# Interface replacements in a minibinder against serum amyloid A protein

Target, serum amyloid A protein from Pancrustacea: MSQRAFVIIFLVWMMATLALSQNPCSAGKMWTNYNAMKAANCRNCDKYFHCQGNYEAVRNCRGILQVATATAISNLREWAQGNDTPDSAADQAANVYGRNGGNCAGRYLGAVNCKWNPRTKKCG

Starting binder, 68 residues: LQKQLEGYRKLGYSAEEVKEIKDWIIDILEKFKEKRGKNNPELKKLVEAAIKSQDSLFNEIIERMEKD

This is the structural model for those sequences.
């Protein structure tokens, strides 16, 4: 293995181990929104939950490492879920939009035919 | 370690909820290992080490939470 390739792989490993566990609030927000997405099982709603989890992990949590934690979790999750397609690029765009304080409901609910209602927590 | 423990306690997570977070994070790493480590044995080994590190860290956090 070349020295450059080793350094890159080592940095990814360090980011994965350090960032994933650095901000409990951010990790919890990501976990909660992942579970909400699975429980909702709403057609066309995955990007809303990707967006909202990142929004909450960054905006509703204190600490300078909340962005690093949210970024590490979302990047590894996207790379791990088998979405190596243009659809995976759209999921990452939703992640970034949420981390930047975007309006997740405005972009990723009705506008994409997602019928999830965050207030009632129901499809439809 | 101590900072993460205090964080989970202050947020009101139970030891069981922290175990669920651990299991979720490790599942992400396992799936990443399968997807990206298939054709890269050196990356696979590093991800396996990361899984062991996260498992050890979270298990110590959980153990300390259960002592309270």
């Amino acid at each position: 293995m070349s020295q450059r390739a080793f350094v890159i792989i080592f940095l990814v490993w360090m980011m994965a181990t350090l960032a994933l566990s650095q901000n409990p609030c951010s990790a919890g927000k990501m976990w909660t929104n992942y579970n909400a997405m699975k429980a909702a099982n709403c057609r066309n709603c995955d990007k809303y939950f990707h967006c909202q989890g990142n929004y909450e992990a960054v905006r509703n949590c204190r600490g300078i490492l909340q962005v690093a934690t949210a970024t590490a979790i979302s990047n590894l999750r996207e790379w791990a879920q088998g979405n190596d397609t243009p659809d995976s690029a759209a999921d990452q765009a939703a992640n970034v939009y949420g981390r930047n304080g975007g309006n997740c409901a405005g972009r990723y609910l009705g506008a994409v035919n997602c019928k999830w209602n965050p207030r009632t927590k129901k499809c439809g | 370690l101590q900072k993460q423990l205090e964080g989970y306690r202050k947020l009101g997570y139970s030891a069981e909820e922290v175990k669920e977070i651990k299991d979720w994070i490790i599942d992400i790493l396992e799936k990443f290992k399968e997807k990206r480590g298939k054709n890269n044995p050196e990356l696979k080994k590093l991800v396996e080490a990361a899984i062991k590190s996260q498992d050890s860290l979270f298990n110590e956090i959980i153990e300390r939470m259960e002592k309270d």

The site was largely helical and hydrophobic. Binder helix 1 met target P24 and C25, the following loop reached target W31, and helix 3 touched target I9 and W13. Helix 2 ran from target M30, W31 and Y34 past target L20 to target I73, L76 and W79.

All structures and binding outcomes were computational predictions, and none was measured. Each step was compared with the parent sequence, the best design up to that point. Residues belong to the binder unless identified as the target's.

## Helix 2 and its flanking helices

In step 1, the binder with F32Y/R36N was a predicted hit comparable to the parent sequence, which was retained. In helix 2, Y32 preserved the phenylalanine's contacts with target L76, W79 and A80 and added target W13. R36 had only grazed target W79, whereas N36 hydrogen-bonded to its backbone. Helix 3 gained some contacts but lost target I9, and the rearrangement brought no net advantage.

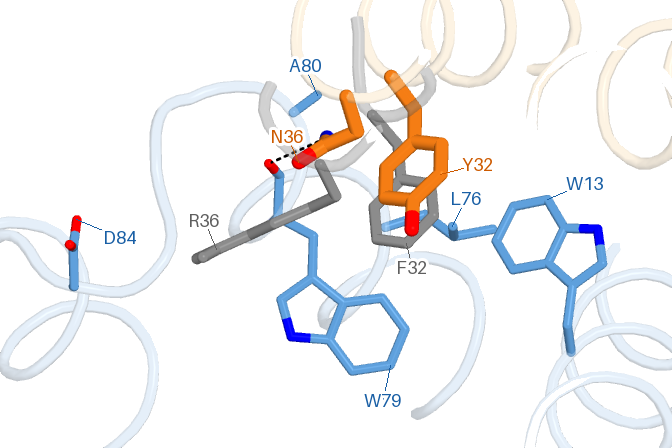
F32Y/R36N near target W13, L76, W79 and A80, with old side chains in gray, new ones in orange and target residues in blue. Throughout, dashed lines are the polar contacts of just the one model drawn; the description keeps to bonds found in a majority of the models.

Q4L/I21M/A49E, in step 2, appeared inconsequential for predicted binding and was not kept. In helix 1, L4 rested against target Q22 and P24, which glutamine had merely brushed. In helix 2, M21 kept target W31 and added target A27. Position 49 in helix 3 had no persistent partner in either form.

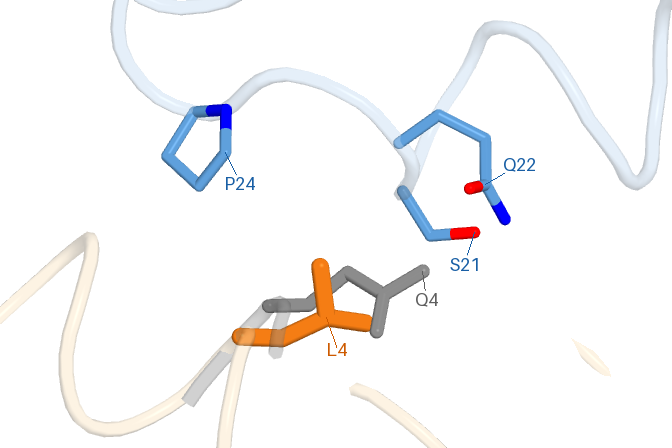
Q4L beside target S21, Q22 and P24.

In step 3, the I28M/L46I variant was predicted to perform on par with the parent sequence and was set aside. Methionine occupied the same helix 2 site as isoleucine, against target L76 and R77. In helix 3, I46 added target I9 and F10 to the existing contact with target W13, while L43 lost target I9. Both positions seemed to tolerate an exchange between similarly sized hydrophobic residues.

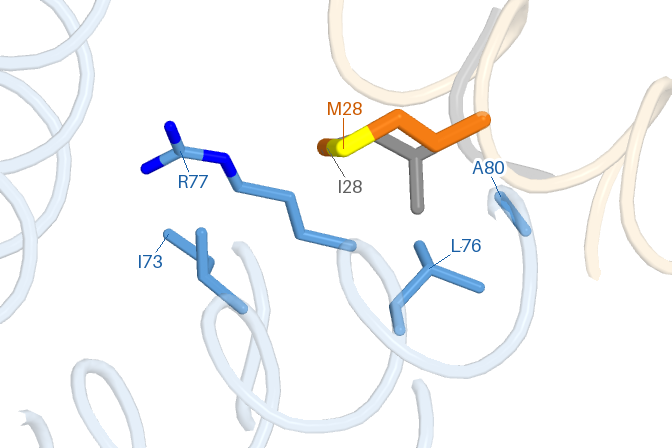
I28M with target I73, L76, R77 and A80.

## The patch around target W31

With W24F/S53A in step 4, affinity was expected to stay put, and the parent sequence was unchanged. The smaller ring of F24 in helix 2 reached the same residues as tryptophan: target M30, W31, Y34 and I73. Either aromatic side chain apparently suited this nonpolar patch. Neither serine nor alanine at position 53 in helix 3 engaged the target consistently.

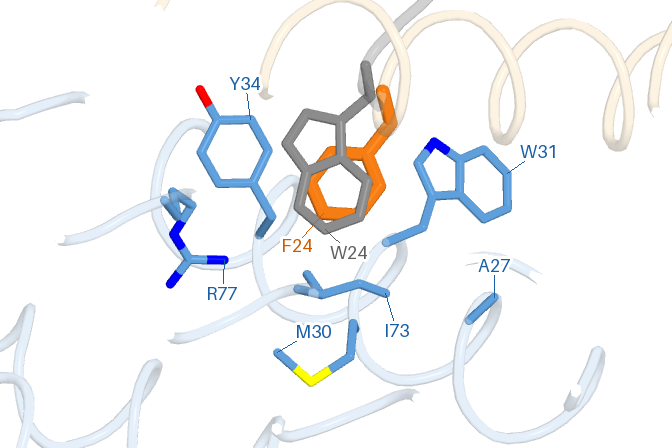
W24F among target M30, W31, Y34 and I73.

In step 5, the binder with Q4E/W24F was modelled as a hit comparable to the parent sequence and was not adopted. F24 again reproduced the tryptophan's contacts. E4, like glutamine, only skimmed target S21, Q22 and P24, so its charge probably had little to act on.

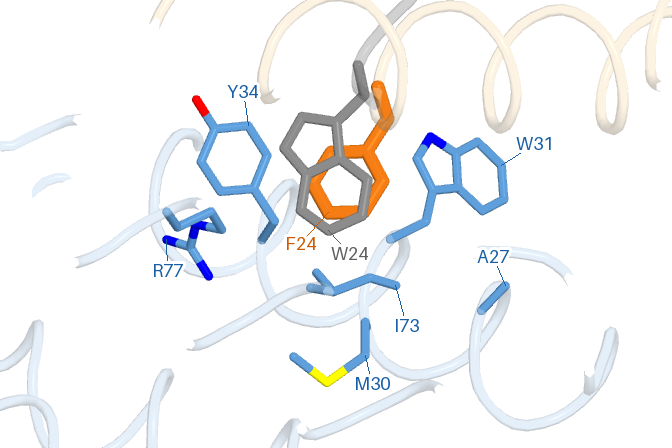
W24F with target A27, M30, W31, Y34 and I73.

Y13T/A50Q, in step 6, appeared detrimental to predicted binding and was discarded. Loop residue Y13 had lain against target W31, and A50 in helix 3 had lightly touched target T17. The variant could not be placed reliably on the target. Loss of ring-to-ring packing and crowding by the longer glutamine were both plausible causes.

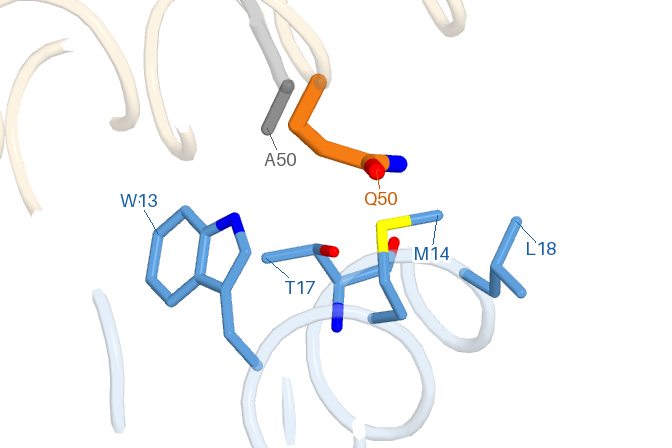
A50Q near target W13, M14, T17 and L18.

In step 7, the E20G/W24F/N40D variant performed on par with the parent sequence in the prediction and was not retained. In helix 2, G20 exchanged side-chain packing against target W31 for a backbone hydrogen bond to it, and F24 added target R77 to its usual partners. Loop residue N40 had scarcely reached target I9, whereas D40 formed a salt bridge with target R4. L43 and L46 lost target I9 and W13, respectively, which may have offset these gains.

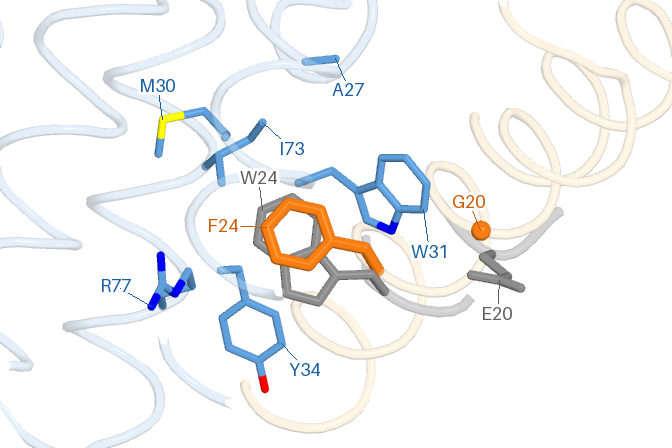
W24F and E20G beside target M30, W31, Y34, I73 and R77.

## Helices 2 and 3 and their connecting loop

With W24F/F58Y in step 8, affinity was predicted to increase, and the variant became the parent sequence. F24 kept the tryptophan's partners. In helix 3, F58 had made no lasting contact, but Y58 lay against target S21, a polar neighbour that could suit its hydroxyl. The earlier neutral variants containing W24F pointed toward F58Y as the cause, although it was never tested alone.

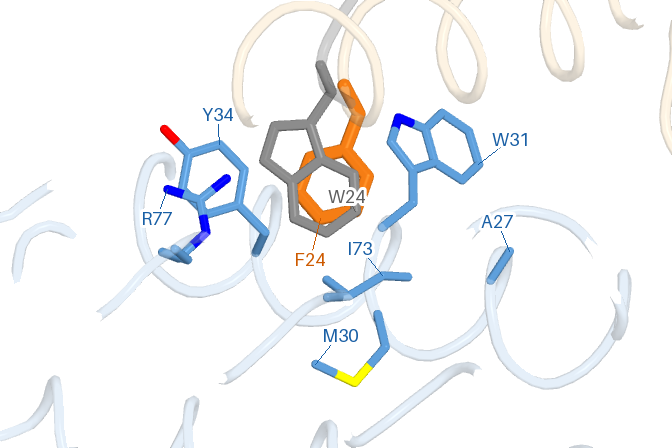
W24F facing target M30, W31, Y34 and I73.

In step 9, the binder with R36Q/N40D was a stronger predicted hit than the parent sequence, and both replacements were carried forward. In the parent, R36 had hydrogen-bonded to target N83 and the backbone of target W79. Q36 bonded to target R4 instead, and position 40, previously unengaged, formed a salt bridge with the same arginine. The binder shifted, bringing Q4 against target S21 and giving Y8 packing and a backbone hydrogen bond at target L20. Removing a positive charge and adding a negative one plausibly suited target R4, though the same salt bridge had brought no net gain in step 7.

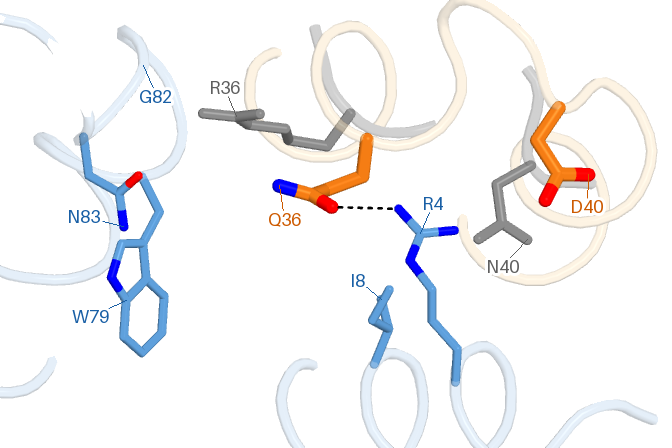
R36Q/N40D with target R4, I8, W79 and N83.

## Helix 1, the first loop and their neighbours

L11F/Y13I/Y58S, in step 10, appeared highly detrimental to predicted binding and was rejected. In the parent sequence, L11 in helix 1 had contacted target P24 and C25, Y13 had covered target G28 and W31, and Y58 had met target L20. No dependable binding arrangement emerged for the variant. Removing both tyrosine rings probably cost packing surface, although added bulk at position 11 could also have contributed.

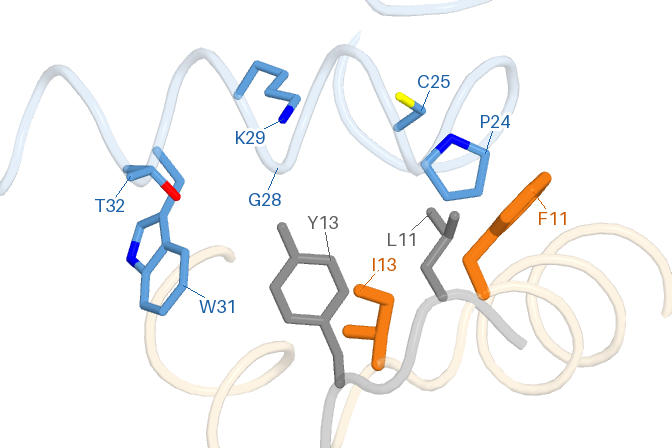
Y13I and L11F, laid onto the earlier design's pose, near target P24, C25, G28 and W31.

In step 11, the L11V/E17Q/F24W variant was predicted to outperform the parent sequence and took its place. The shorter V11 kept target C25 but released target P24. Q17 in helix 2 stayed against target W31 without the glutamate's charge, and W24 retained the partners of F24. Elsewhere, Y13 gained a hydrogen bond to the backbone of target G28, K31 and K35 replaced F32 at target A80, and Q36 lost its bond to target R4. The replaced residues' own contacts did not explain the gain.

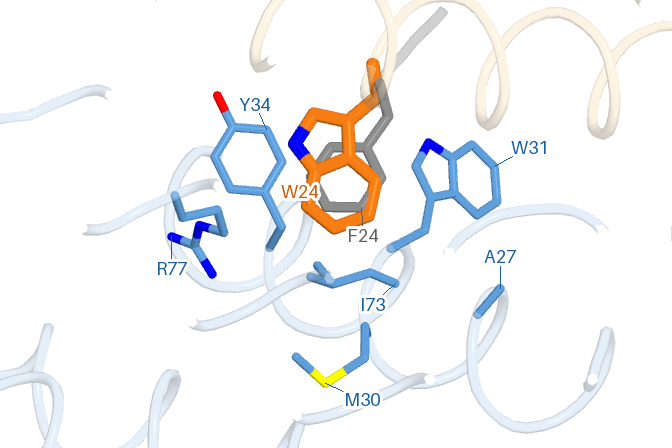
F24W among target M30, W31, Y34 and I73.

With Y8I/I25W in step 12, affinity was expected to fall sharply, so the parent sequence stood. In helix 1, I8 kept only target P24, losing the tyrosine's packing against target L20 and A27 and its hydrogen bond to the target backbone. In helix 2, I25 had fitted among target A19, L20 and I73, whereas W25 met target M14 and L76. The binder moved, and Y13 left target G28 and W31. Either the missing tyrosine or the bulky indole could have disturbed the fit.

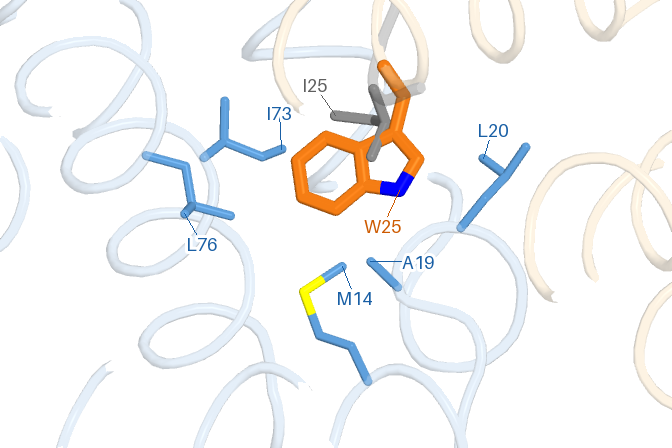
I25W with target M14, A19, L20, I73 and L76.

In step 13, the binder with Y13D/A50M/Y58I was a far weaker predicted hit than the parent sequence and was dropped. Y13 had engaged target G28 and W31, Y58 had touched target L20, and A50 had sat at the fringe of target I9 and V12. The variant's placement was too uncertain to assign contacts. A small, charged aspartate was probably a poor partner for the target's indole ring, but the helix 3 replacements could not be excluded as causes.

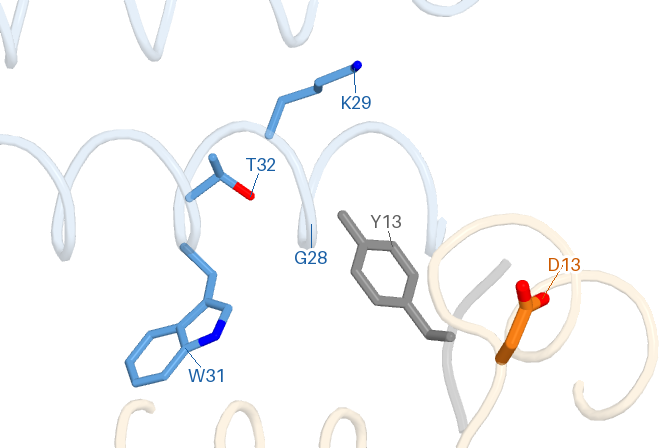
Y13D beside target G28, K29, W31 and T32.

## The middle of helix 2 and surrounding contacts

Q4L/W24E/L46N, in step 14, appeared severely detrimental to predicted binding and was not kept. Q4 had contacted target S21, W24 had filled the patch of target M30, W31, Y34 and I73, and L46 had met target M1 and I9. Modelling gave no trustworthy complex. Since Q4L had been tolerated in step 2, the likelier cause was the introduction of charged or polar groups at hydrophobic positions 24 and 46.

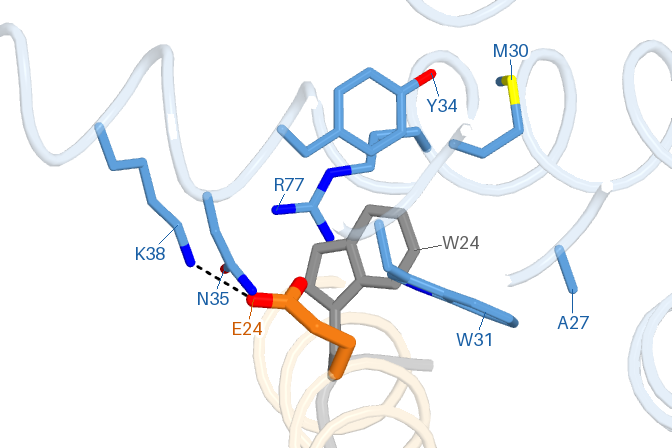
W24E near target M30, W31, Y34, K38 and R77.

In step 15, the V11L/I25L/Y58F variant was predicted to perform far worse than the parent sequence, which was retained. L11 regained target P24, L25 kept target L20 and I73 but lost target A19, and F58 contacted target S21 rather than target L20. As the binder shifted, Q4 and L5 left target S21, and Y8 lost its hydrogen bond to target L20. Even conservative replacements, taken together, seemed able to unseat helix 1.

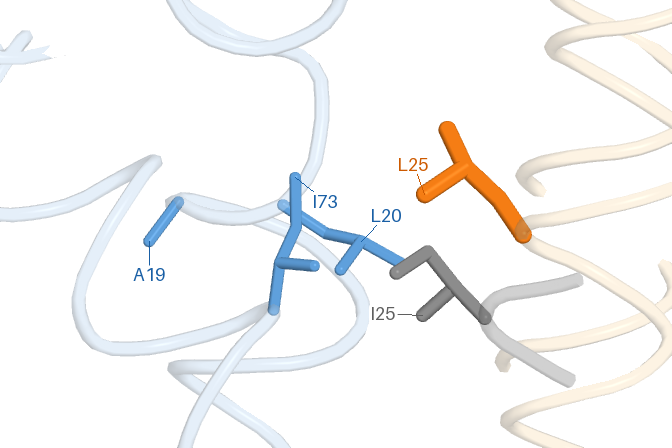
I25L with target A19, L20 and I73.

With W24F/Y58F in step 16, predicted affinity decreased greatly, and the variant was rejected. F24 preserved the tryptophan's contacts, while F58 again switched from target L20 to target S21. The binder shifted and lost the same helix 1 contacts as in step 15. This shared pattern, together with the earlier tolerance of F24, suggested that the Y58 hydroxyl helped maintain the binder's orientation, although no hydrogen bond from it to the target was seen.

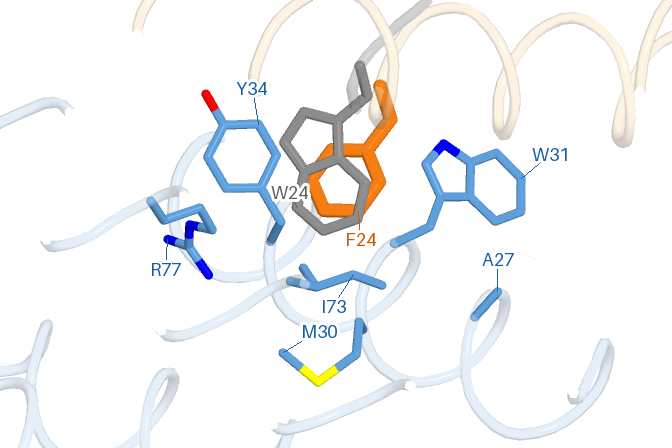
W24F beside target M30, W31, Y34, I73 and R77.

## The whole interface

The best design came from step 11 and was predicted to bind far better than the starting binder, with a confidently modelled interface. It carried L11V/E17Q/R36Q/N40D/F58Y, position 24 having returned to tryptophan.

Final binder: LQKQLEGYRKVGYSAEQVKEIKDWIIDILEKFKEKQGKNDPELKKLVEAAIKSQDSLYNEIIERMEKD

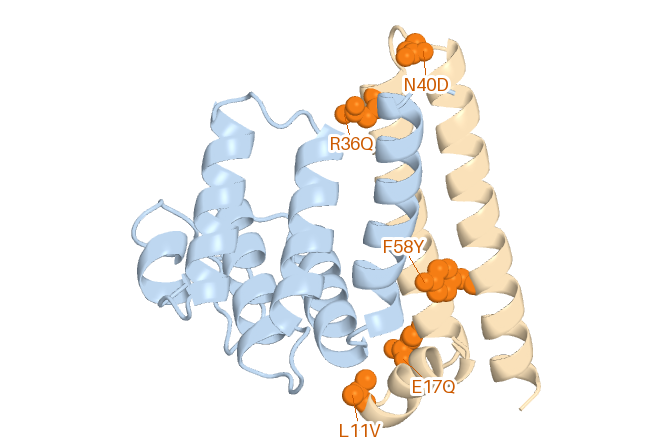
The final complex, with the target in pale blue, the binder in pale orange and side chains that differ from the start as orange spheres.

The predictions favored a hydrophobic helix 2 flanked by tyrosines. Position 24 called for an aromatic ring against target M30, W31, Y34 and I73, with tryptophan in the best design and phenylalanine tolerated in earlier ones. I25 fitted against target A19, L20 and I73, and I28, L29, F32, L43 and L46 extended the nonpolar face. Tyrosine was favored at positions 8 and 13, where it combined packing with hydrogen bonds to the backbone of target L20 and G28, and at position 58 beside target L20. Glutamine at 36 and aspartate at 40 were favored as a pair, although their bonds to target R4 were not among the final contacts.

The predictions disfavored variants that removed any of these tyrosines, made positions 24 and 46 charged or polar, or changed the size or branching of I25. Each of those replacements came with others, so their individual costs remained inferences. Additional contacts alone often left predicted binding unchanged, whereas large losses accompanied shifts that pulled helix 1 away from target L20 and S21.